Client: What chemical problem does this site pose? The target is an SCP2 domain-containing protein from Acidobacteriota, and the binder is an antibody Fv.

Target: MIPWNSLKSTLEQDPEFRYTIRHWTASLRLSVGDRHHAIRFEDGAVAAVEPCEADTPTDVFLAGPEEEWRELLRKVPRPFYQDPFFASVHHGIELNRDQLAYAAYYPALRRLVGVMREIANPTEGASA

Starting design: VH: QVQLVQSGAEVKKPGASVKVSCKASGYISEVDFFHWVRQAPGQRLEWMGDINFFTGISGYNQKFKGRVTITRDTSASTAYMELSSLRSEDTAVYYCARSDLFIIDSWGQGTLVTVSS VL: DIVMTQSPLSLPVTPGEPASISCRSRQSLNGKVSNAFFAWYLQKPGQSPQLLIYKASNRFSGVPDRFSGSGSGTDFTLKISRVEAEDVGVYYCFQSGRSTSTFGGGTKLEIK

Predicted complex (target, then binder):
């Protein structure tokens, strides 16, 4: 479902994502059902994407059941799955909205889902 | 199109500080960065730092780290650059510039800062 | 930080002739610059800089087709197929990659 092995390099090569994480040093947990990965950012670069535990402390998280992630990653998402904030308000996607700095993370979370959606729905004849 | 208008020229003594403003008219998006770039007389362009206008997250050229502070006021659509502990070598034209993602496509008119005893 | 070295530093050209400006990037570990983060700027006399080429090879709106950019990795080139009097100024390469942003040293194009 999600090609974790290629996610790091795809994010590193995506100019829009790179701009949203400029100057960041932070961590993000992605939880797809019972599978968890941490993304570590270091000075605006994607330093690592590695498996982690559900309770691994990170600055930001984006989590939900596999079924919810499948909806989030559709080529044409259903209503309110277009971005992770709306999915967290209207559906079963969770994120740590309690953080005062959510506005600082929102552009990166939106583009992250966009990149993952592109990976999940490749166009015929195109390569990354 | 975004128009960038900077504050007027400044004359300062060594050891003082200067704060230059850059007011934007037009749409500012979540991915807009405002850059500060200086140019000493007859010299090359030198990037000083930038700020994400939406988030307020900033970063600096290490040459200036500790002396430069870049801020913004979202309600006034204005970015600021403050340079402290001024020296004569800081005499330059200071430009603000706006990028939409990776493309600096708008530049201010420049602000001459003269540092003399 | 990535160091951007341009050559030549000064470029006198007869109108109608071609011009070529190179930019080389270097860093102690890895000097490569993704094309997505590479651009060329022109600063005409007495003016603020203006964008010419973005993503290494894309002309910005309003830039004549006599300007072209090419290259990748550590070596980038700006070419002007037929120089005109209005092309006078200082040309800068620029990178905005993972670390800080950096301008090249500039190439002053003059009409002889």
């Amino acid at each position: 479902m999600i090609p974790w092995n290629s996610l790091k390099s795809t994010l590193e090569q995506d100019p829009e994502f790179r701009y949203t994480i400029r100057h960041w040093t932070a961590s993000l947990r992605l939880s797809v059902g019972d599978r968890h990965h941490a993304i570590r950012f270091e000075d605006g670069a994607v330093a690592a994407v590695e498996p982690c535990e559900a309770d691994t402390p990170t600055d930001v998280f984006l989590a939900g059941p596999e079924e919810e992630w499948r909806e989030l990653l559709r080529k044409v998402p259903r209503p309110f799955y277009q971005d992770p904030f709306f999915a967290s308000v209207h559906h079963g996607i969770e994120l740590n909205r309690d953080q005062l700095a959510y506005a600082a993370y929102y552009p990166a979370l939106r583009r992250l889902v966009g990149v993952m959606r592109e990976i999940a729905n490749p166009t015929e004849g195109a390569s990354a | 199109q975004v128009q960038l208008v900077q504050s007027g020229a400044e004359v300062k003594k060594p050891g003082a500080s200067v704060k230059v403003s850059c007011k934007a008219s037009g749409y500012i998006s979540e991915v807009d960065f405002f850059h500060w770039v200086r140019q000493a007389p007859g010299q090359r362009l030198e990037w000083m730092g930038d700020i994400n206008f939406f988030t307020g997250i900033s970063g600096y050229n290490q040459k200036f780290k500790g002396r430069v502070t870049i801020t913004r006021d979202t309600s006034a659509s204005t970015a600021y650059m403050e340079l402290s502990s001024l020296r004569s070598e800081d005499t330059a034209v200071y430009y603000c510039a706006r990028s939409d993602l990776f493309i600096i496509d708008s530049w201010g008119q420049g602000t001459l800062v003269t540092v003399s005893s | 930080d990535i160091v951007m070295t341009q050559s030549p530093l000064s470029l006198p050209v007869t109108p109608g002739e071609p011009a070529s400006i190179s930019c080389r990037s270097r860093q102690s570990l890895n000097g490569k610059v993704s094309n997505a983060f590479f651009a060329w700027y022109l600063q005409k006399p007495g003016q603020s800089p203006q964008l010419l080429i973005y993503k290494a090879s894309n002309r910005f709106s309003g830039v004549p087709d006599r300007f072209s950019g090419s290259g990748s990795g550590t070596d980038f080139t700006l070419k002007i197929s037929r120089v005109e009097a209005e092309d006078v100024g200082v040309y800068y390469c620029f990178q905005s990659g993972r670390s800080t942003s950096t301008f090249g040293g500039g190439t002053k194009l003059e009409i002889k």

Consultant: The binder must accommodate charges of both signs beside exposed nonpolar surface. One helical stretch of the target mixes Pro15 and Tyr19 with Glu16 and Arg18, followed by Arg22 and His23 in a loop. Another presents Ala103, Ala104, Pro107 and Arg110.

All structures and outcomes here are computed predictions, untested by experiment. Numbering is sequential along each chain, heavy (HC) and light (LC). Each variant is compared with the template, the best design so far.

Client: What do HC T55F and LC S99W do?

Consultant: The variant ranks far lower. HC Thr55 in CDR-H2 rests against target Ala104, while LC Ser99 in CDR-L3 grazes Arg22. With aromatic rings there, no reliable pose emerges. Either ring may be too bulky.

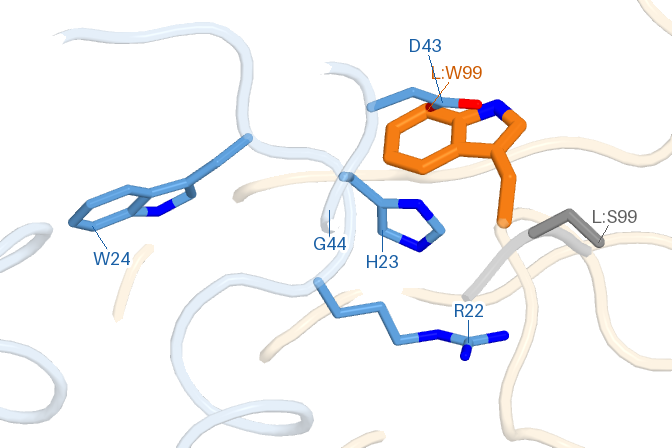
LC S99W overlaid on the earlier pose near target Arg22, His23 and Asp43, with the old side chain gray, the new orange and target residues blue. Each close-up shows one of several predicted models, with close polar atoms joined by dashes; some don't hold up in repeat predictions, and the text doesn't count them.

Client: And HC S58A with LC G31L?

Consultant: These are predicted to be harmless, with about the same rank. HC position 58 only brushes target His23 as serine or alanine, and LC position 31 makes no lasting contact either way. Both seem peripheral, and the template stays.

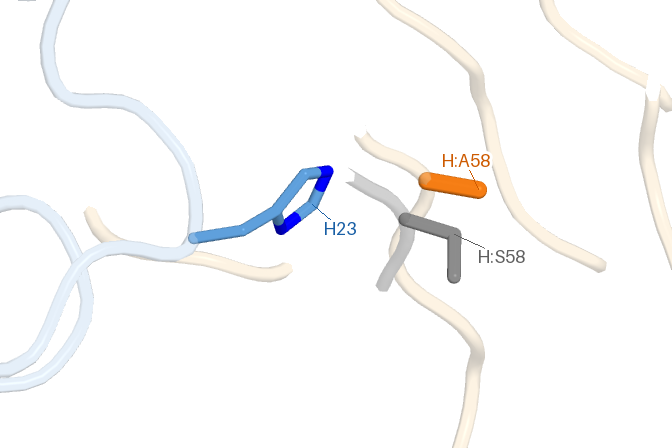
HC S58A beside target His23.

Client: How about HC D50T with HC S58T?

Consultant: That variant is predicted to bind much worse, and its placement is uncertain. HC Asp50 in CDR-H2 forms a salt bridge with target Arg22 and a hydrogen bond with His23. Neutral threonine cannot replace that charge, a likelier cause than the change at marginal HC Ser58.

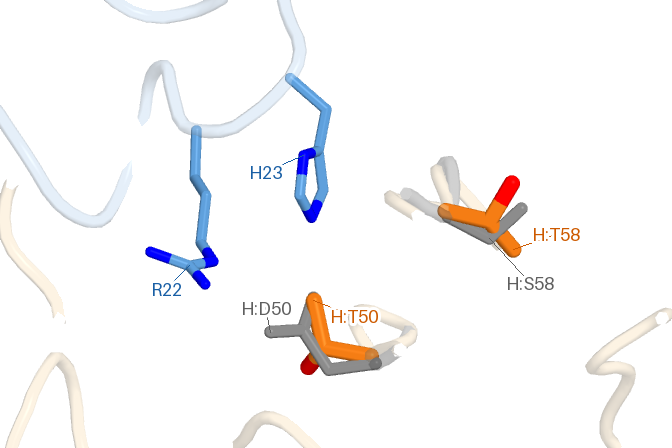
HC D50T and S58T overlaid on the earlier pose near target Arg22 and His23.

Client: What happens with HC F102M and LC S101R?

Consultant: The result is far inferior by the score, with no dependable pose. HC Phe102 in CDR-H3 packs against target Tyr19, and LC Ser101 hydrogen-bonds to Arg22. Methionine gives up a flat ring, while arginine brings like charges together. Either could be responsible.

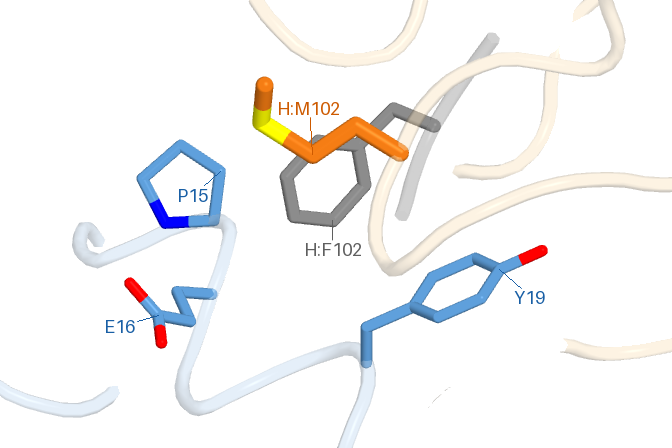
HC F102M overlaid on the earlier pose near target Pro15, Glu16 and Tyr19.

Client: And HC D50W with LC R98K?

Consultant: The pair is predicted to be very harmful, leaving the pose unresolved. Lysine keeps the charge of LC Arg98, which lies against target Ala45, but tryptophan removes the acid facing Arg22. Both replacements of HC Asp50 accompany large drops, suggesting its salt bridge matters, though neither comes alone.

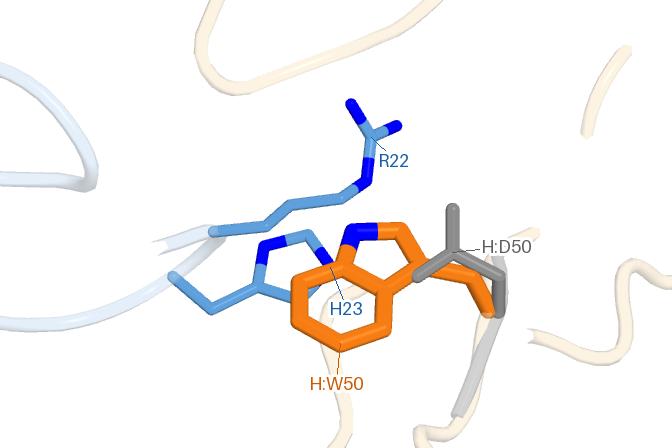
HC D50W overlaid on the earlier pose near target Arg22 and His23.

Client: What about HC D100E with LC R98D?

Consultant: This variant ranks higher and becomes the template. HC position 100 has no stable target contact before or after. LC position 98 trades packing on Ala45 for a backbone hydrogen bond to Arg22, and LC Ser99 gains a hydrogen bond to Asp43. An acid plausibly suits the neighborhood of target Arg18 and Arg22, although the two substitutions cannot be separated.

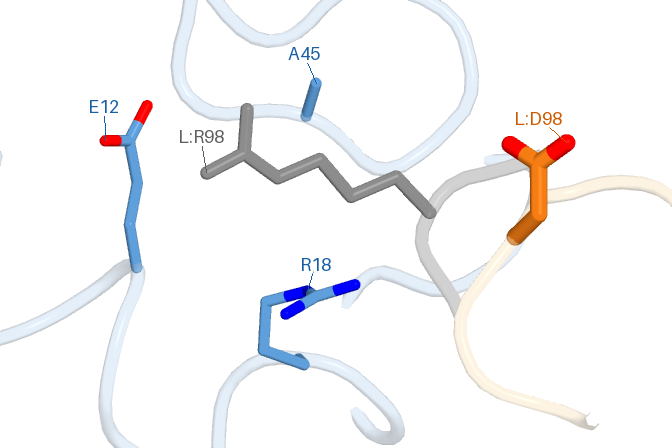
LC R98D with target Glu12, Arg18 and Ala45.

Client: How do HC F102Y and LC F37Y fare?

Consultant: Together they are predicted to bind better, and both are carried forward. HC Tyr102 keeps its packing on target Pro15 and Tyr19 and adds Glu16. LC Tyr37 in CDR-L1 also keeps Pro15 and Tyr19, loses Arg18, and hydrogen-bonds to the Pro15 backbone. Tyrosine seems to suit this partly polar helix by adding a hydroxyl while preserving the ring. Elsewhere, HC Glu30, Asp50 and Phe54 gain packing.

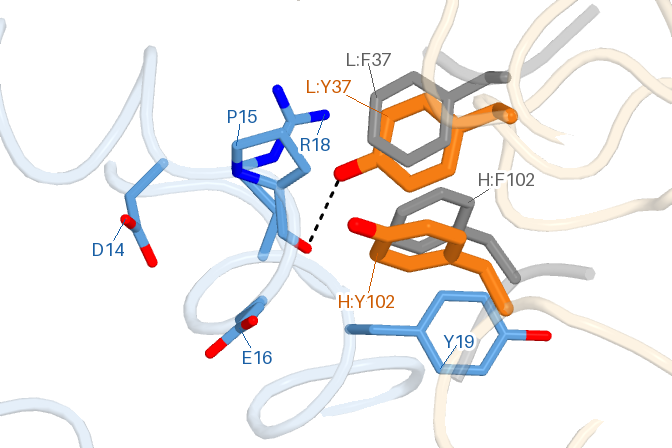
LC F37Y and HC F102Y around target Pro15, Glu16, Arg18 and Tyr19.

Client: And HC T55I with LC Y37T?

Consultant: They rank much lower. HC Thr55 touches target Ala103, Ala104 and Pro107, whereas isoleucine retains only Ala104. LC Thr37 loses the tyrosine's packing and hydrogen bond, presumably because it is too short. Both helical patches lose contact, so either substitution may be at fault.

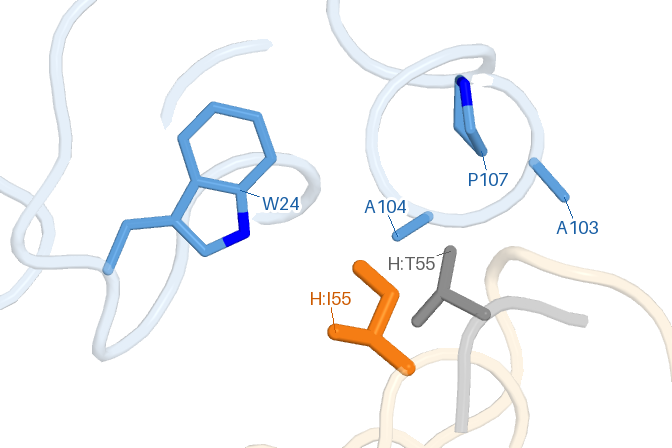
HC T55I with target Trp24, Ala103, Ala104 and Pro107.

Client: What comes of LC S34L with LC Y37Q?

Consultant: By the score, it is greatly inferior. LC Leu34 skims target Pro15 and Arg18, where serine had no steady contact. LC Gln37 merely grazes Arg18, giving up the tyrosine's hold on Pro15 and Tyr19. New hydrogen bonds from CDR-H3 apparently do not compensate. Like threonine, glutamine offers polarity without a ring, which may be the shared weakness.

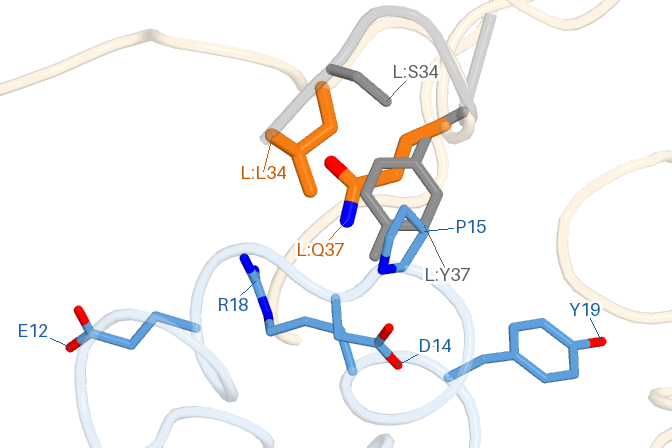
LC Y37Q and S34L near target Pro15, Arg18 and Tyr19.

Client: What about HC G59W and HC L101R?

Consultant: Predicted binding is far worse, and no pose is trustworthy. HC Gly59 sits at the edge of target His23, where tryptophan may not fit. HC Leu101 packs on Glu16 and Tyr19. Arginine might pair with that glutamate, but it also replaces compact nonpolar surface and brings a positive charge near Arg110.

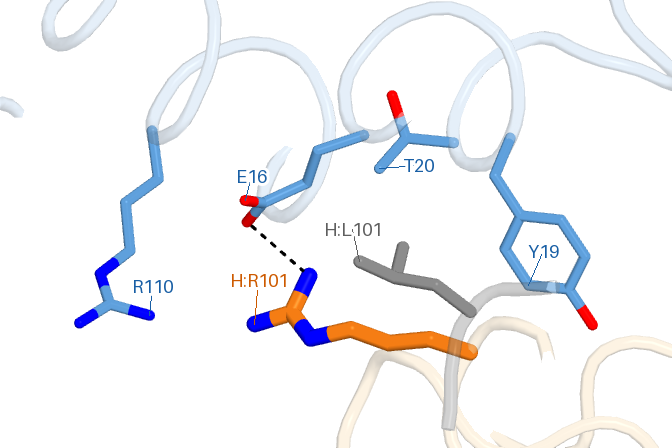
HC L101R near target Glu16, Tyr19, Thr20 and Arg110.

Client: And HC F54R with LC S99A?

Consultant: That combination ranks lower. HC Phe54 covers target Ala103, Tyr106 and Pro107, while arginine finds no steady contact, probably a poor match for this nonpolar patch. LC Ala99 still touches Asp43 but lacks the hydroxyl for serine's hydrogen bond. LC Tyr37 also loses its bond to Pro15.

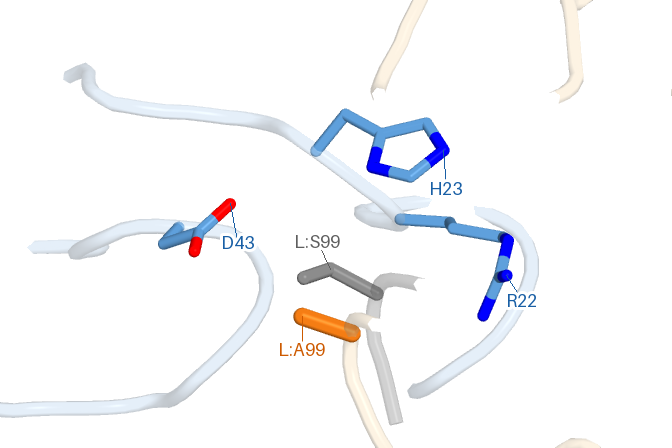
LC S99A with target Arg22, His23 and Asp43.

Client: How does HC F33V with HC Y102W do?

Consultant: It is predicted to be strongly harmful. HC Phe33 in CDR-H1 spans target Tyr19 and Arg22, but valine reaches only Tyr19. HC Trp102 loses Glu16 while gaining Arg18, Arg22 and a hydrogen bond to the Pro15 backbone. Those gains do not explain the drop. Losing the ring against Arg22 might, as might strain from the larger tryptophan.

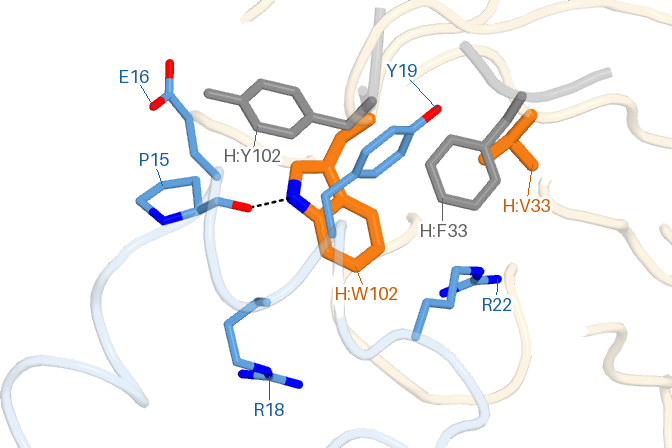
HC Y102W and F33V around target Pro15, Glu16, Arg18, Tyr19 and Arg22.

Client: And HC T55M with HC G59N?

Consultant: The variant ranks far below the template and has no settled pose. Methionine replaces the threonine nestled against target Ala103, Ala104 and Pro107, and asparagine adds a side chain beside His23. Every larger residue tried at either position accompanies a steep fall. Space may be tight, though none is tested alone.

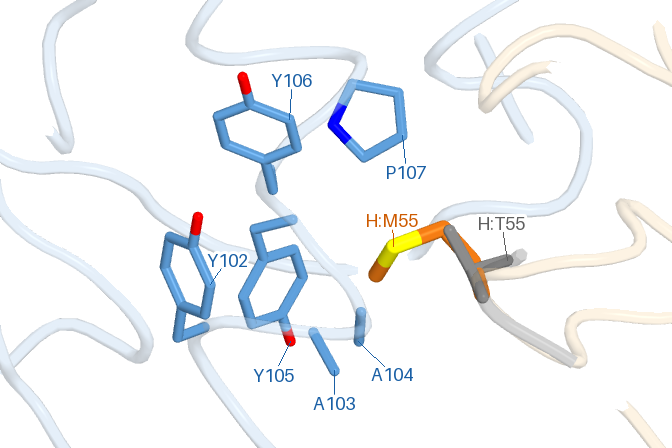
HC T55M overlaid on the earlier pose beside the target stretch from Tyr102 to Pro107.

Client: What do LC K32N and LC S96K give?

Consultant: A design predicted to bind far worse, with an uncertain pose. LC Lys32 has no steady contact in this template, but LC Ser96 in CDR-L3 makes a backbone hydrogen bond to target Arg22. A long, positive lysine could crowd or repel that arginine, making it the likelier cause.

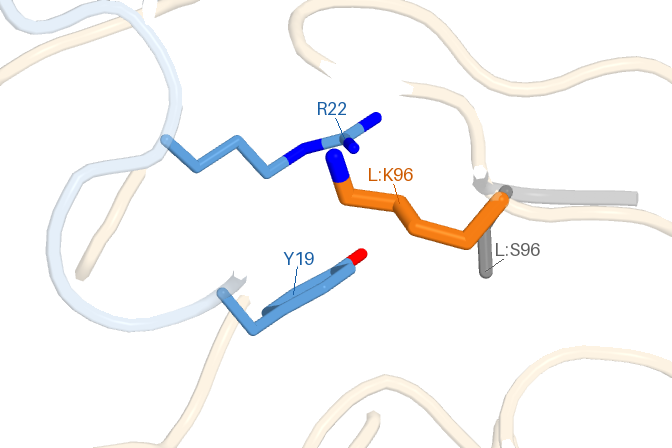
LC S96K overlaid on the earlier pose near target Tyr19 and Arg22.

Client: And HC E30D with LC S96T?

Consultant: This pair is superior by the score and joins the template. HC Asp30 keeps the glutamate's salt bridge to target Arg110 and packing on Pro107. LC Thr96 hydrogen-bonds to both Tyr19 and Arg22 and packs on Tyr19, plausibly through its added methyl. Nearby, LC Asp98 exchanges its Arg22 bond for a salt bridge to Arg18 and a backbone hydrogen bond with His23, while LC Gly97 bonds to Arg22. The new contacts cluster in CDR-L3, but the shorter HC acid may contribute too.

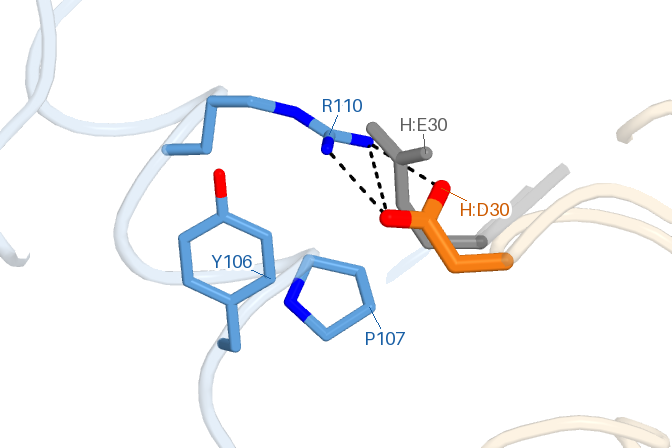
HC E30D with target Tyr106, Pro107 and Arg110.

Client: What about HC Y102F with LC V33A?

Consultant: They are predicted to be harmful. HC Phe102 keeps target Pro15 and Tyr19 but loses Glu16. LC Val33 in CDR-L1 touches Gln13, Pro15 and Arg18, whereas alanine reaches only Pro15. LC Thr96 and Asp98 also lose their hydrogen bonds to Arg22 and His23, respectively. Trimming these side chains seems to loosen the surrounding fit.

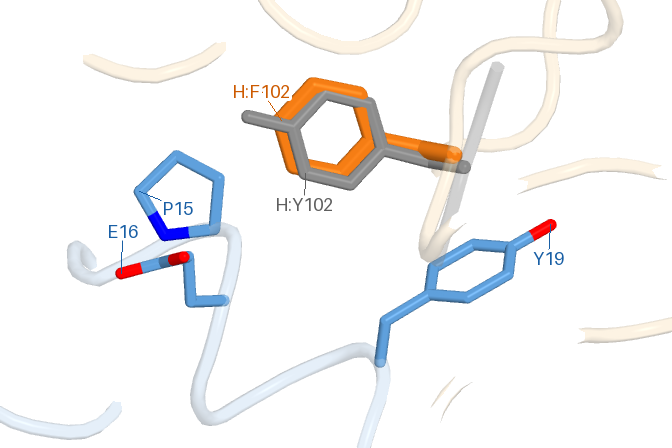
HC Y102F with target Pro15, Glu16 and Tyr19.

Client: Which design is best overall?

Consultant: The one carrying HC E30D, D100E and F102Y with LC F37Y, S96T and R98D. It ranks far higher than the start, and its interface is confidently predicted.

Final design: VH: QVQLVQSGAEVKKPGASVKVSCKASGYISDVDFFHWVRQAPGQRLEWMGDINFFTGISGYNQKFKGRVTITRDTSASTAYMELSSLRSEDTAVYYCARSELYIIDSWGQGTLVTVSS VL: DIVMTQSPLSLPVTPGEPASISCRSRQSLNGKVSNAYFAWYLQKPGQSPQLLIYKASNRFSGVPDRFSGSGSGTDFTLKISRVEAEDVGVYYCFQTGDSTSTFGGGTKLEIK

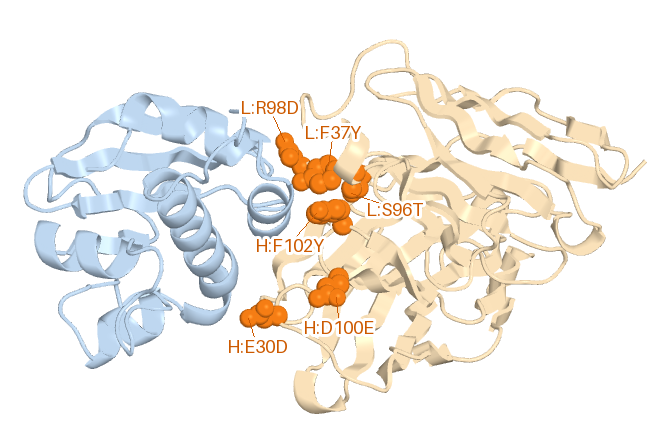
The final complex, with the target pale blue, the binder pale orange and side chains that differ from the start as orange spheres.

Client: So what does this target want from a binder?

Consultant: The predictions favor acids facing its arginines: HC Asp50 at Arg22, HC Asp30 at Arg110 and LC Asp98 at Arg18. Around target Pro15 and Tyr19, they favor tyrosines at HC 102 and LC 37, supported by nonpolar HC Phe33, HC Leu101 and LC Val33. Small hydroxyl-bearing LC Thr96 and Ser101 suit Arg22, while HC Phe54 and compact HC Thr55 cover the patch from Ala103 to Pro107.

They disfavor new positive charges near those arginines, removal of the interface's aromatic rings, and extra bulk at HC 55 or 59. Because the substitutions come in pairs, each single-position preference remains an inference.